Replacing residues in a nanobody against a DUF3127 protein

The surface covered by this nanobody combined an acidic helical stretch, neighbouring strands and a polar loop of its target, a DUF3127 domain-containing protein from Allomuricauda. No binding was measured; every structure and effect described here came from prediction.

Target sequence: MDIDIIGVVHHKGEIETFGQNGFQKATVTMMTVEQNPQYYPVELWQHNTDLLDDLEEGKNYKIRCGLRGRIGETQNGSRAFLSLVGWKVTPL

Starting nanobody: QVQLQESGGGLVQTGGSLRLSCKASGRTFSIGQMAWSRQAPGKQREFVASITLLRGRTYYSGSVKGRFTVSRDNAKETVYLQMNDLKPEDSAVYYCAAWARPYGTSGGYLVEYWGRGTQVTVSS

Predicted starting complex, target first:
Amino acid sequence: MDIDIIGVVHHKGEIETFGQNGFQKATVTMMTVEQNPQYYPVELWQHNTDLLDDLEEGKNYKIRCGLRGRIGETQNGSRAFLSLVGWKVTPL
Amino acid sequence: QVQLQESGGGLVQTGGSLRLSCKASGRTFSIGQMAWSRQAPGKQREFVASITLLRGRTYYSGSVKGRFTVSRDNAKETVYLQMNDLKPEDSAVYYCAAWARPYGTSGGYLVEYWGRGTQVTVSS
């Protein structure tokens, strides 16, 4: 399942490596252009971190994201977690 | 399916050099990134280096930065790890990995594949 996040790049995070297998991720915070702005963390995984080169803070984009949901165990029991995983950038 | 085959391992003296190769084959259509990891006896597997296949961006663990170079040949679907100034602590089984998008899936969906590994032994 894919959705489009449309808005302004509020912040470009740096590429971080984690885990024993060197998984690379960066997070781009997208701000919607509306009366009550929303802030969405769009994760770029592995080679999709190359898309950071296509994004400028303060500029307007559409980012197509896959929805990645998982179940995690917390001290308060089982809980669902969702990630927005960007894979295509279109300037606006 | 992606199949990964490492080669180039062996025995080398401290200060020496070695070049590993990893060839990807099979019915893959979109490998976006390949990497090297290593595991020494009694230790957890650790990341070494990675390269994106489209834009060639590289990243290195701190322990190998400046000594190791990862590179690619997209026409041969092969990545290389040039290891210079080798030290005994570099002795490990080196594994190649790839992340690929299966047919008919979202561009955000990646499957991880691993090779069988190749032994590198650095002697004093």

Numbering ran sequentially along each chain, without an antibody scheme. The binder's CDR2 faced target Asp50, Asp53 and Asp54, its CDR3 reached Asp2, Gln46 and Arg68, and its framework met Gln20 through Gly22. Each candidate was compared with the baseline, the best design up to that point.

The first candidate was I31V+G108A. Ile31 in CDR1 had no steady contact, while the backbone of Gly108 in CDR3 hydrogen-bonded to target Arg68. The predicted verdict for binding was improvement, and this became the baseline. Ala108 kept the bond and packed against target Val85. Its methyl group plausibly helped, though the noncontacting Val31 could have contributed.

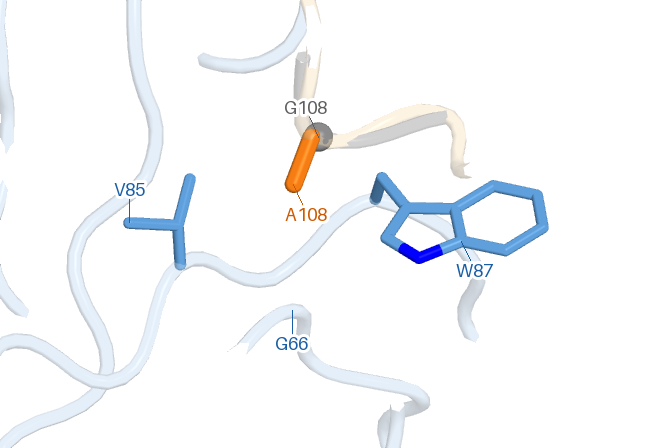
G108A near target Gly66, Val85 and Trp87, with the old side chain gray, the new one orange and target residues blue. Here and below, any dashes link polar atoms that lie close in one sampled model; the discussion ignores those that don't recur across predictions.

G32S+G107S replaced glycines in CDR1 and CDR3 that brushed target His47 and target Asn48 and Trp87, respectively. Grafting them onto the baseline greatly loosened its predicted grip. No reliable pose emerged; perhaps one site needed glycine's small size or flexibility.

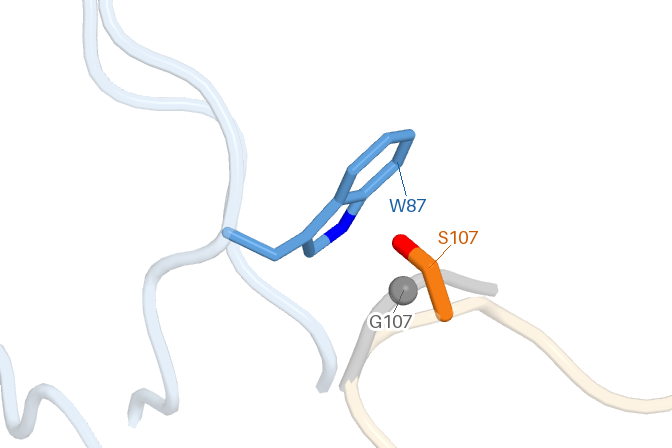
G107S beside target Trp87.

In R57S+Y59F+L110I, CDR2's Arg57 had formed salt bridges with target Asp50 and Asp53, Tyr59 had rested on Ile15 and Gln24, and CDR3's Leu110 on Gln46 and His47. The prediction was a probable wash, so the baseline stayed. Ser57 hydrogen-bonded to Asp50, perhaps offsetting the lost bridges, Phe59 kept tyrosine's packing, and Ile110 retained only His47.

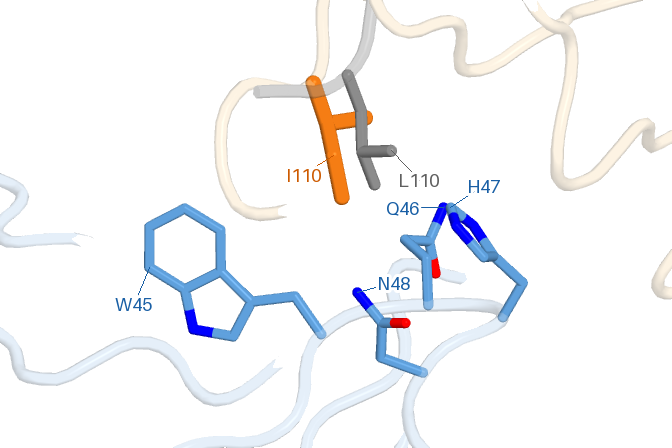
L110I near target Gln46 and His47.

S106T altered a CDR3 serine hydrogen-bonded to target Asp2 and Trp87. It had no clear effect on predicted binding and was not kept. Threonine's hydroxyl preserved both bonds, although binder Gln33 and Tyr59 lost some packing.

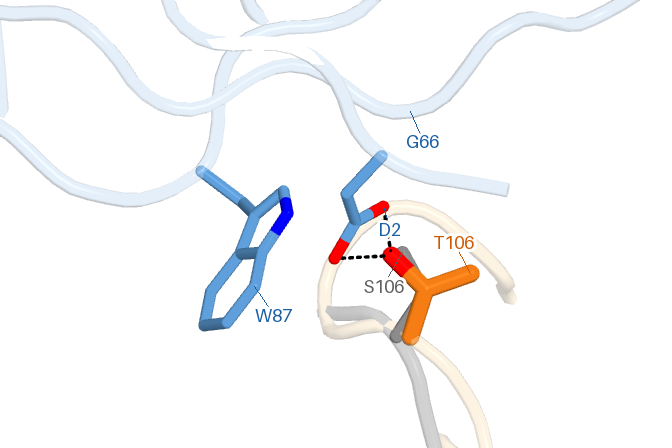
S106T with target Asp2 and Trp87.

G32P+R55T changed the glycine near target His47 and a CDR2 arginine that held target Asp50 and formed a salt bridge with Asp54. With these, the binder was predicted to grip worse. Pro32 packed on His47 and Thr55 hydrogen-bonded to Asp50, but the bridge vanished, as did binder Thr52's packing on Asp50. A short, neutral side chain probably suited this acidic patch less, though proline may have shared the blame.

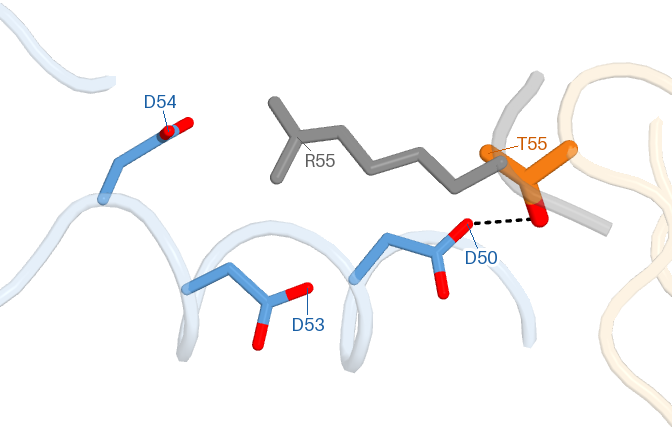
R55T facing target Asp50, Asp53 and Asp54.

G107A+Y109E replaced the glycine beside target Asn48 and Trp87 and a CDR3 tyrosine lying against target Arg68. The computed verdict was severe impairment, with no trustworthy pose. Both alanine and serine at position 107 had now accompanied such a result, hinting at limited room, but neither was tested alone.

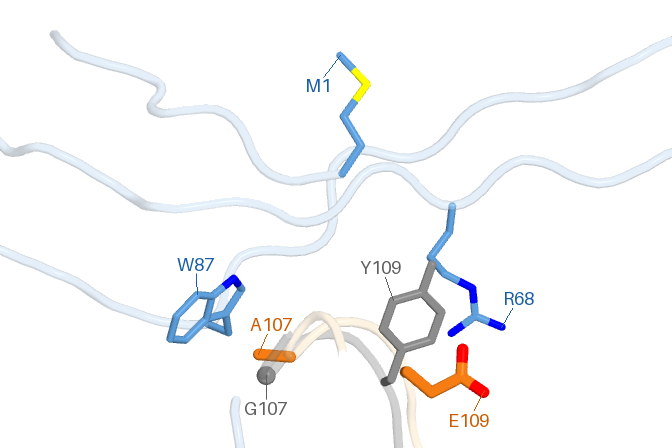
G107A+Y109E near target Met1, Arg68 and Trp87.

Next came T52N+R57D+W99H. Thr52 had packed on target His47 and hydrogen-bonded to Asp50, Arg57 had paired with Asp50 and Asp53, and CDR3's Trp99 had grazed Gln46. Grafting these on sharply weakened the predicted grip and left the pose uncertain. Placing aspartate opposite aspartates likely caused repulsion, though the other replacements could also have mattered.

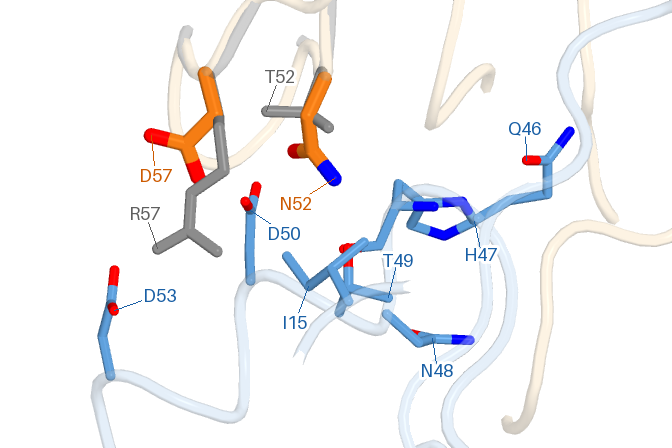
T52N+R57D laid onto the earlier design's pose, near target His47, Asp50 and Asp53.

Y59N replaced the ring resting on target Ile15 and Gln24. The model indicated a probable improvement, making this the baseline. Asn59 packed only on Gln24, while binder Arg57 gained a hydrogen bond to target Thr49, possibly because the smaller neighbour let it shift.

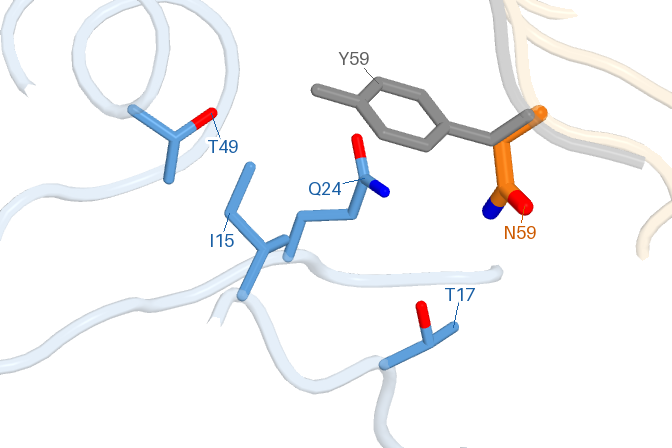
Y59N among target Ile15, Gln24 and Thr49.

L110I was then tried alone, on the leucine against target Gln46 and His47. It had no appreciable effect on predicted binding and was set aside. Ile110 again touched only His47, a loss this baseline apparently tolerated.

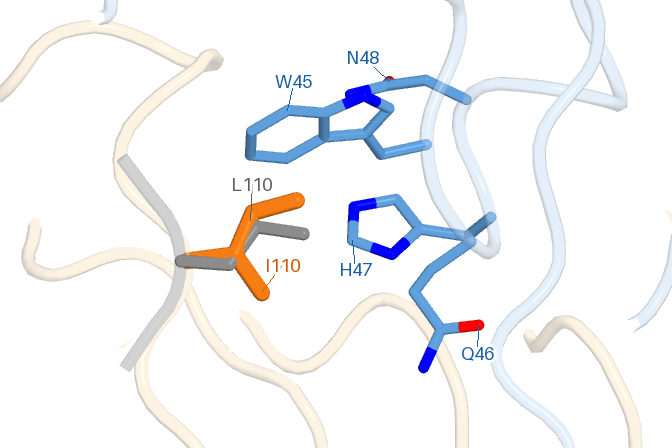
L110I beside target Gln46 and His47.

Y109D removed a tyrosine that packed on target Arg68 and hydrogen-bonded to the backbone of Met1 and Leu67. The binder was expected to grip about the same, and the baseline stood. Asp109 formed a salt bridge with Arg68, perhaps balancing the lost tyrosine contacts and others lost by binder Arg57, Ala108 and Leu110.

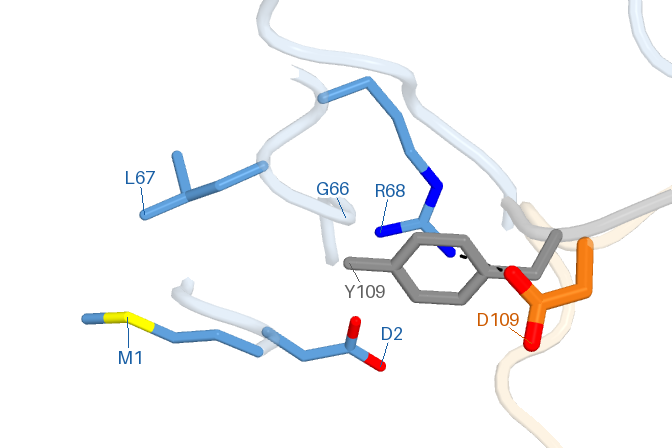
Y109D near target Met1, Leu67 and Arg68.

N59Y+W99Y+Y109D combined that replacement with changes to Asn59, on target Gln24, and Trp99, barely reaching Gln46. The predicted verdict was heavy impairment. Tyr59 packed on target Ile15, Thr17 and Gln24, and Asp109 bridged to Arg68, but Tyr99 made only glancing contact and binder Gln44 lost its packing on target Gln20. Since Y109D alone had been neutral, suspicion fell on the other replacements or the combination.

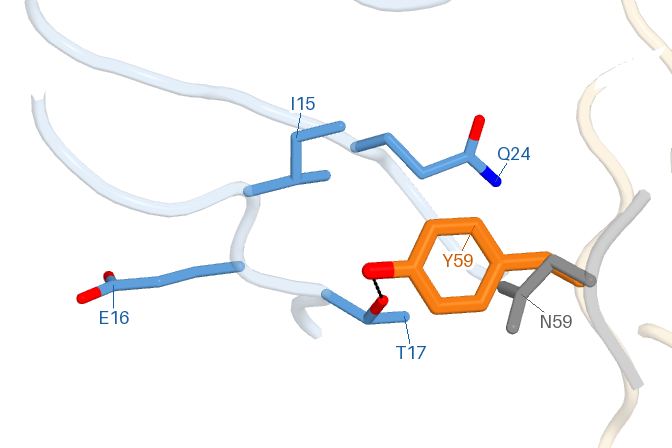
N59Y near target Ile15, Thr17 and Gln24.

L54E+N59Y+E112A changed Asn59, still on target Gln24, along with Leu54 in CDR2 and Glu112 in CDR3, neither in steady contact. Grafting them on greatly strengthened the predicted grip, giving a new baseline. Tyr59 regained target Ile15, and binder Gln33 and Gly107 gained hydrogen bonds to target Gln24 and Asn48, respectively, while Arg57 lost its bond to Thr49. Because N59Y merely undid an earlier gain, the advance pointed to L54E, E112A or both. Neither new residue made steady contact, so any effect was presumably indirect.

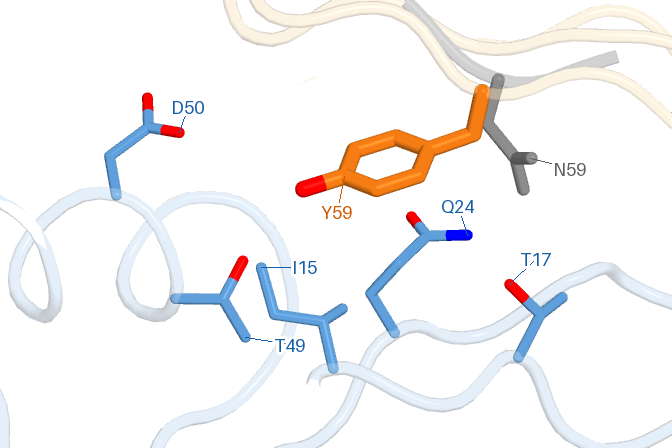
N59Y with target Ile15, Gln24 and Thr49.

G107A+A108Y+Y109F rewrote a CDR3 stretch in which Gly107 bonded to target Asn48, Ala108 held Arg68 and Val85, and Tyr109 held Leu67 and Arg68. The prediction was probable impairment. Ala107 packed on target Trp87 and Tyr108 spread across Trp45, Gly66, Arg68 and Val85, but Phe109 lost steady contact and binder Ser106 lost its hydrogen bonds. The added bulk seemed to displace the loop's polar anchors.

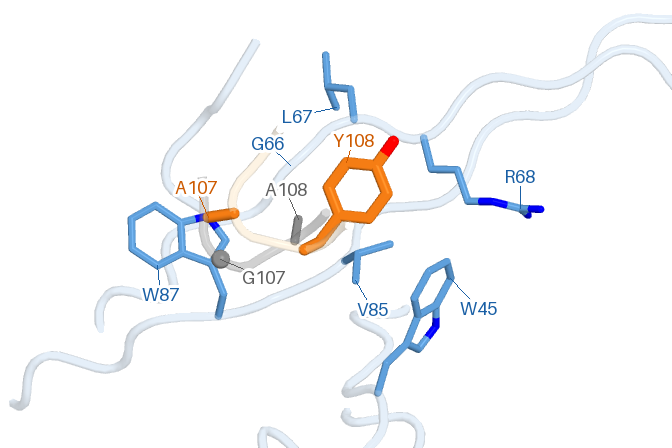
G107A+A108Y near target Trp45, Arg68, Val85 and Trp87.

R57Y+S106P+Y109F replaced Arg57, paired with target Asp50 and Asp53; Ser106, bonded to Asp2 and Trp87; and Tyr109, on Leu67 and Arg68. Together they badly impaired predicted binding. Tyr57 still packed on the aspartates and hydrogen-bonded to Asp53, but Pro106 and Phe109 barely reached the target. Removing a charge and both hydroxyls in CDR3 at once was probably too costly.

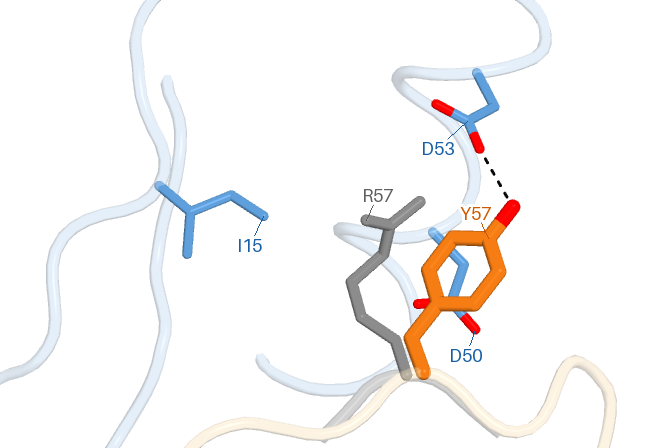
R57Y facing target Asp50 and Asp53.

W99Y+S106G changed Trp99, now packed on target Phe23 and Gln46, and the serine bonded to Asp2 and Trp87. With them, the modelled grip was worse. Tyr99 only skimmed target Asn21 and Gln46, Gly106 made no steady contact, and binder Ala108 lost its bond to target Arg68. Either the smaller ring or the missing hydroxyl could have been responsible.

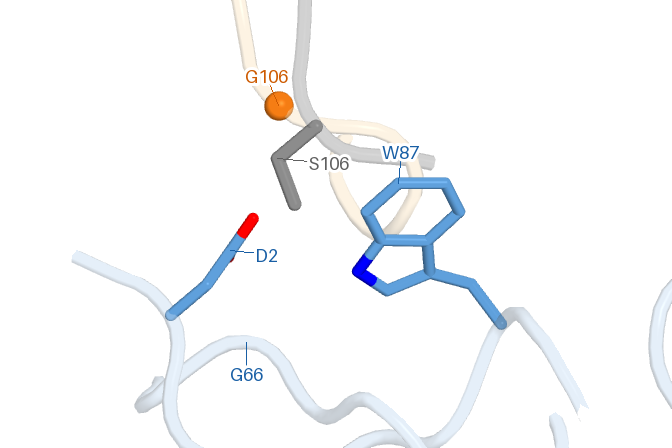
S106G near target Asp2 and Trp87.

W99Y+Y109D replaced the same tryptophan and the tyrosine holding target Leu67 and Arg68. The computed verdict was a large impairment. Tyr99 again made little contact, Asp109 moved to target His47, and binder Ala108 left Arg68 and Val85, despite some new CDR2 contacts. Every candidate lacking Trp99 had fared worse, suggesting that it helped position CDR3, although it was never replaced alone.

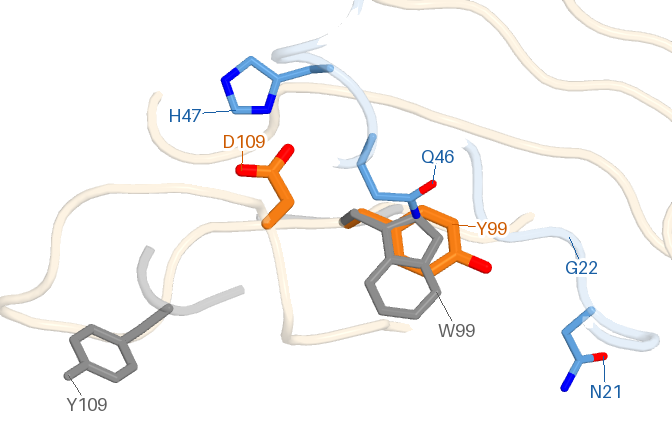
W99Y+Y109D near target Asn21, Gln46 and His47, with the old binder laid onto the new pose.

L110I returned on this baseline, where leucine still lay against target Gln46 and His47. This time it loosened the predicted grip. Ile110 lost Gln46 just as before, so the contacts did not explain the different outcome; the surrounding sequence apparently mattered.

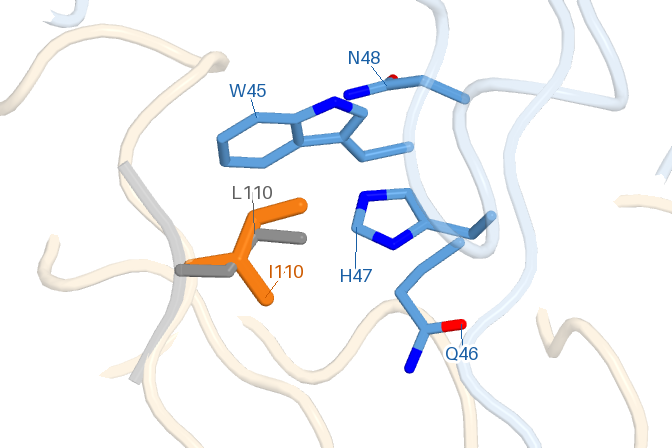
L110I next to target Gln46 and His47.

G32F+A108F put rings in place of the glycine grazing target His47 and the alanine on Arg68 and Val85. The model indicated probable impairment, by a wide margin. Phe32 packed on His47 and Phe108 on target Trp45, Gly66, Val85 and Trp87, but the bond to Arg68 disappeared, along with binder Ser106's hydrogen bonds and Trp99's packing on target Gln46. As with Tyr108, bulk may have pushed the loop out of place.

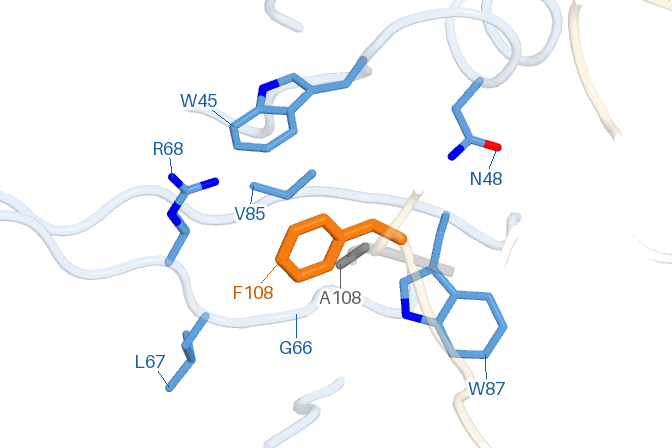
A108F among target Trp45, Gly66, Val85 and Trp87.

The best design overall carried I31V+L54E+G108A+E112A, with Tyr59 restored. It was predicted to bind far better than the start, with a confidently modelled interface.

Final nanobody: QVQLQESGGGLVQTGGSLRLSCKASGRTFSVGQMAWSRQAPGKQREFVASITLERGRTYYSGSVKGRFTVSRDNAKETVYLQMNDLKPEDSAVYYCAAWARPYGTSGAYLVAYWGRGTQVTVSS

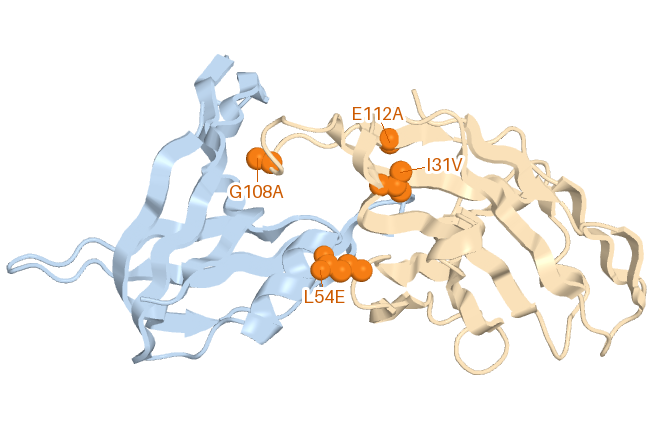
The final complex, with the target pale blue, the binder pale orange and side chains differing from the start as orange spheres.

For this target, the predictions favored binder Arg55 and Arg57 facing the acidic helix, with Thr52 bonding to target Asp50. In CDR3 they favored a hydroxyl at position 106 for target Asp2 and Trp87, glycine at 107, a small alanine at 108 against target Val85, and Trp99 and Leu110 around target Gln46. Tyr109 suited target Leu67 and Arg68, with aspartate tolerated only as a lone change. Binder Gln33, Phe47 and Trp114 supplied further contacts but went untested, while position 59 accepted tyrosine or asparagine, and noncontacting positions proved worth exploring. Judging mostly from combined replacements, the predictions argued against an acid at 57, side chains at 32 or 107, smaller rings at 99, and aromatic bulk at 108 that traded hydrogen bonds for packing.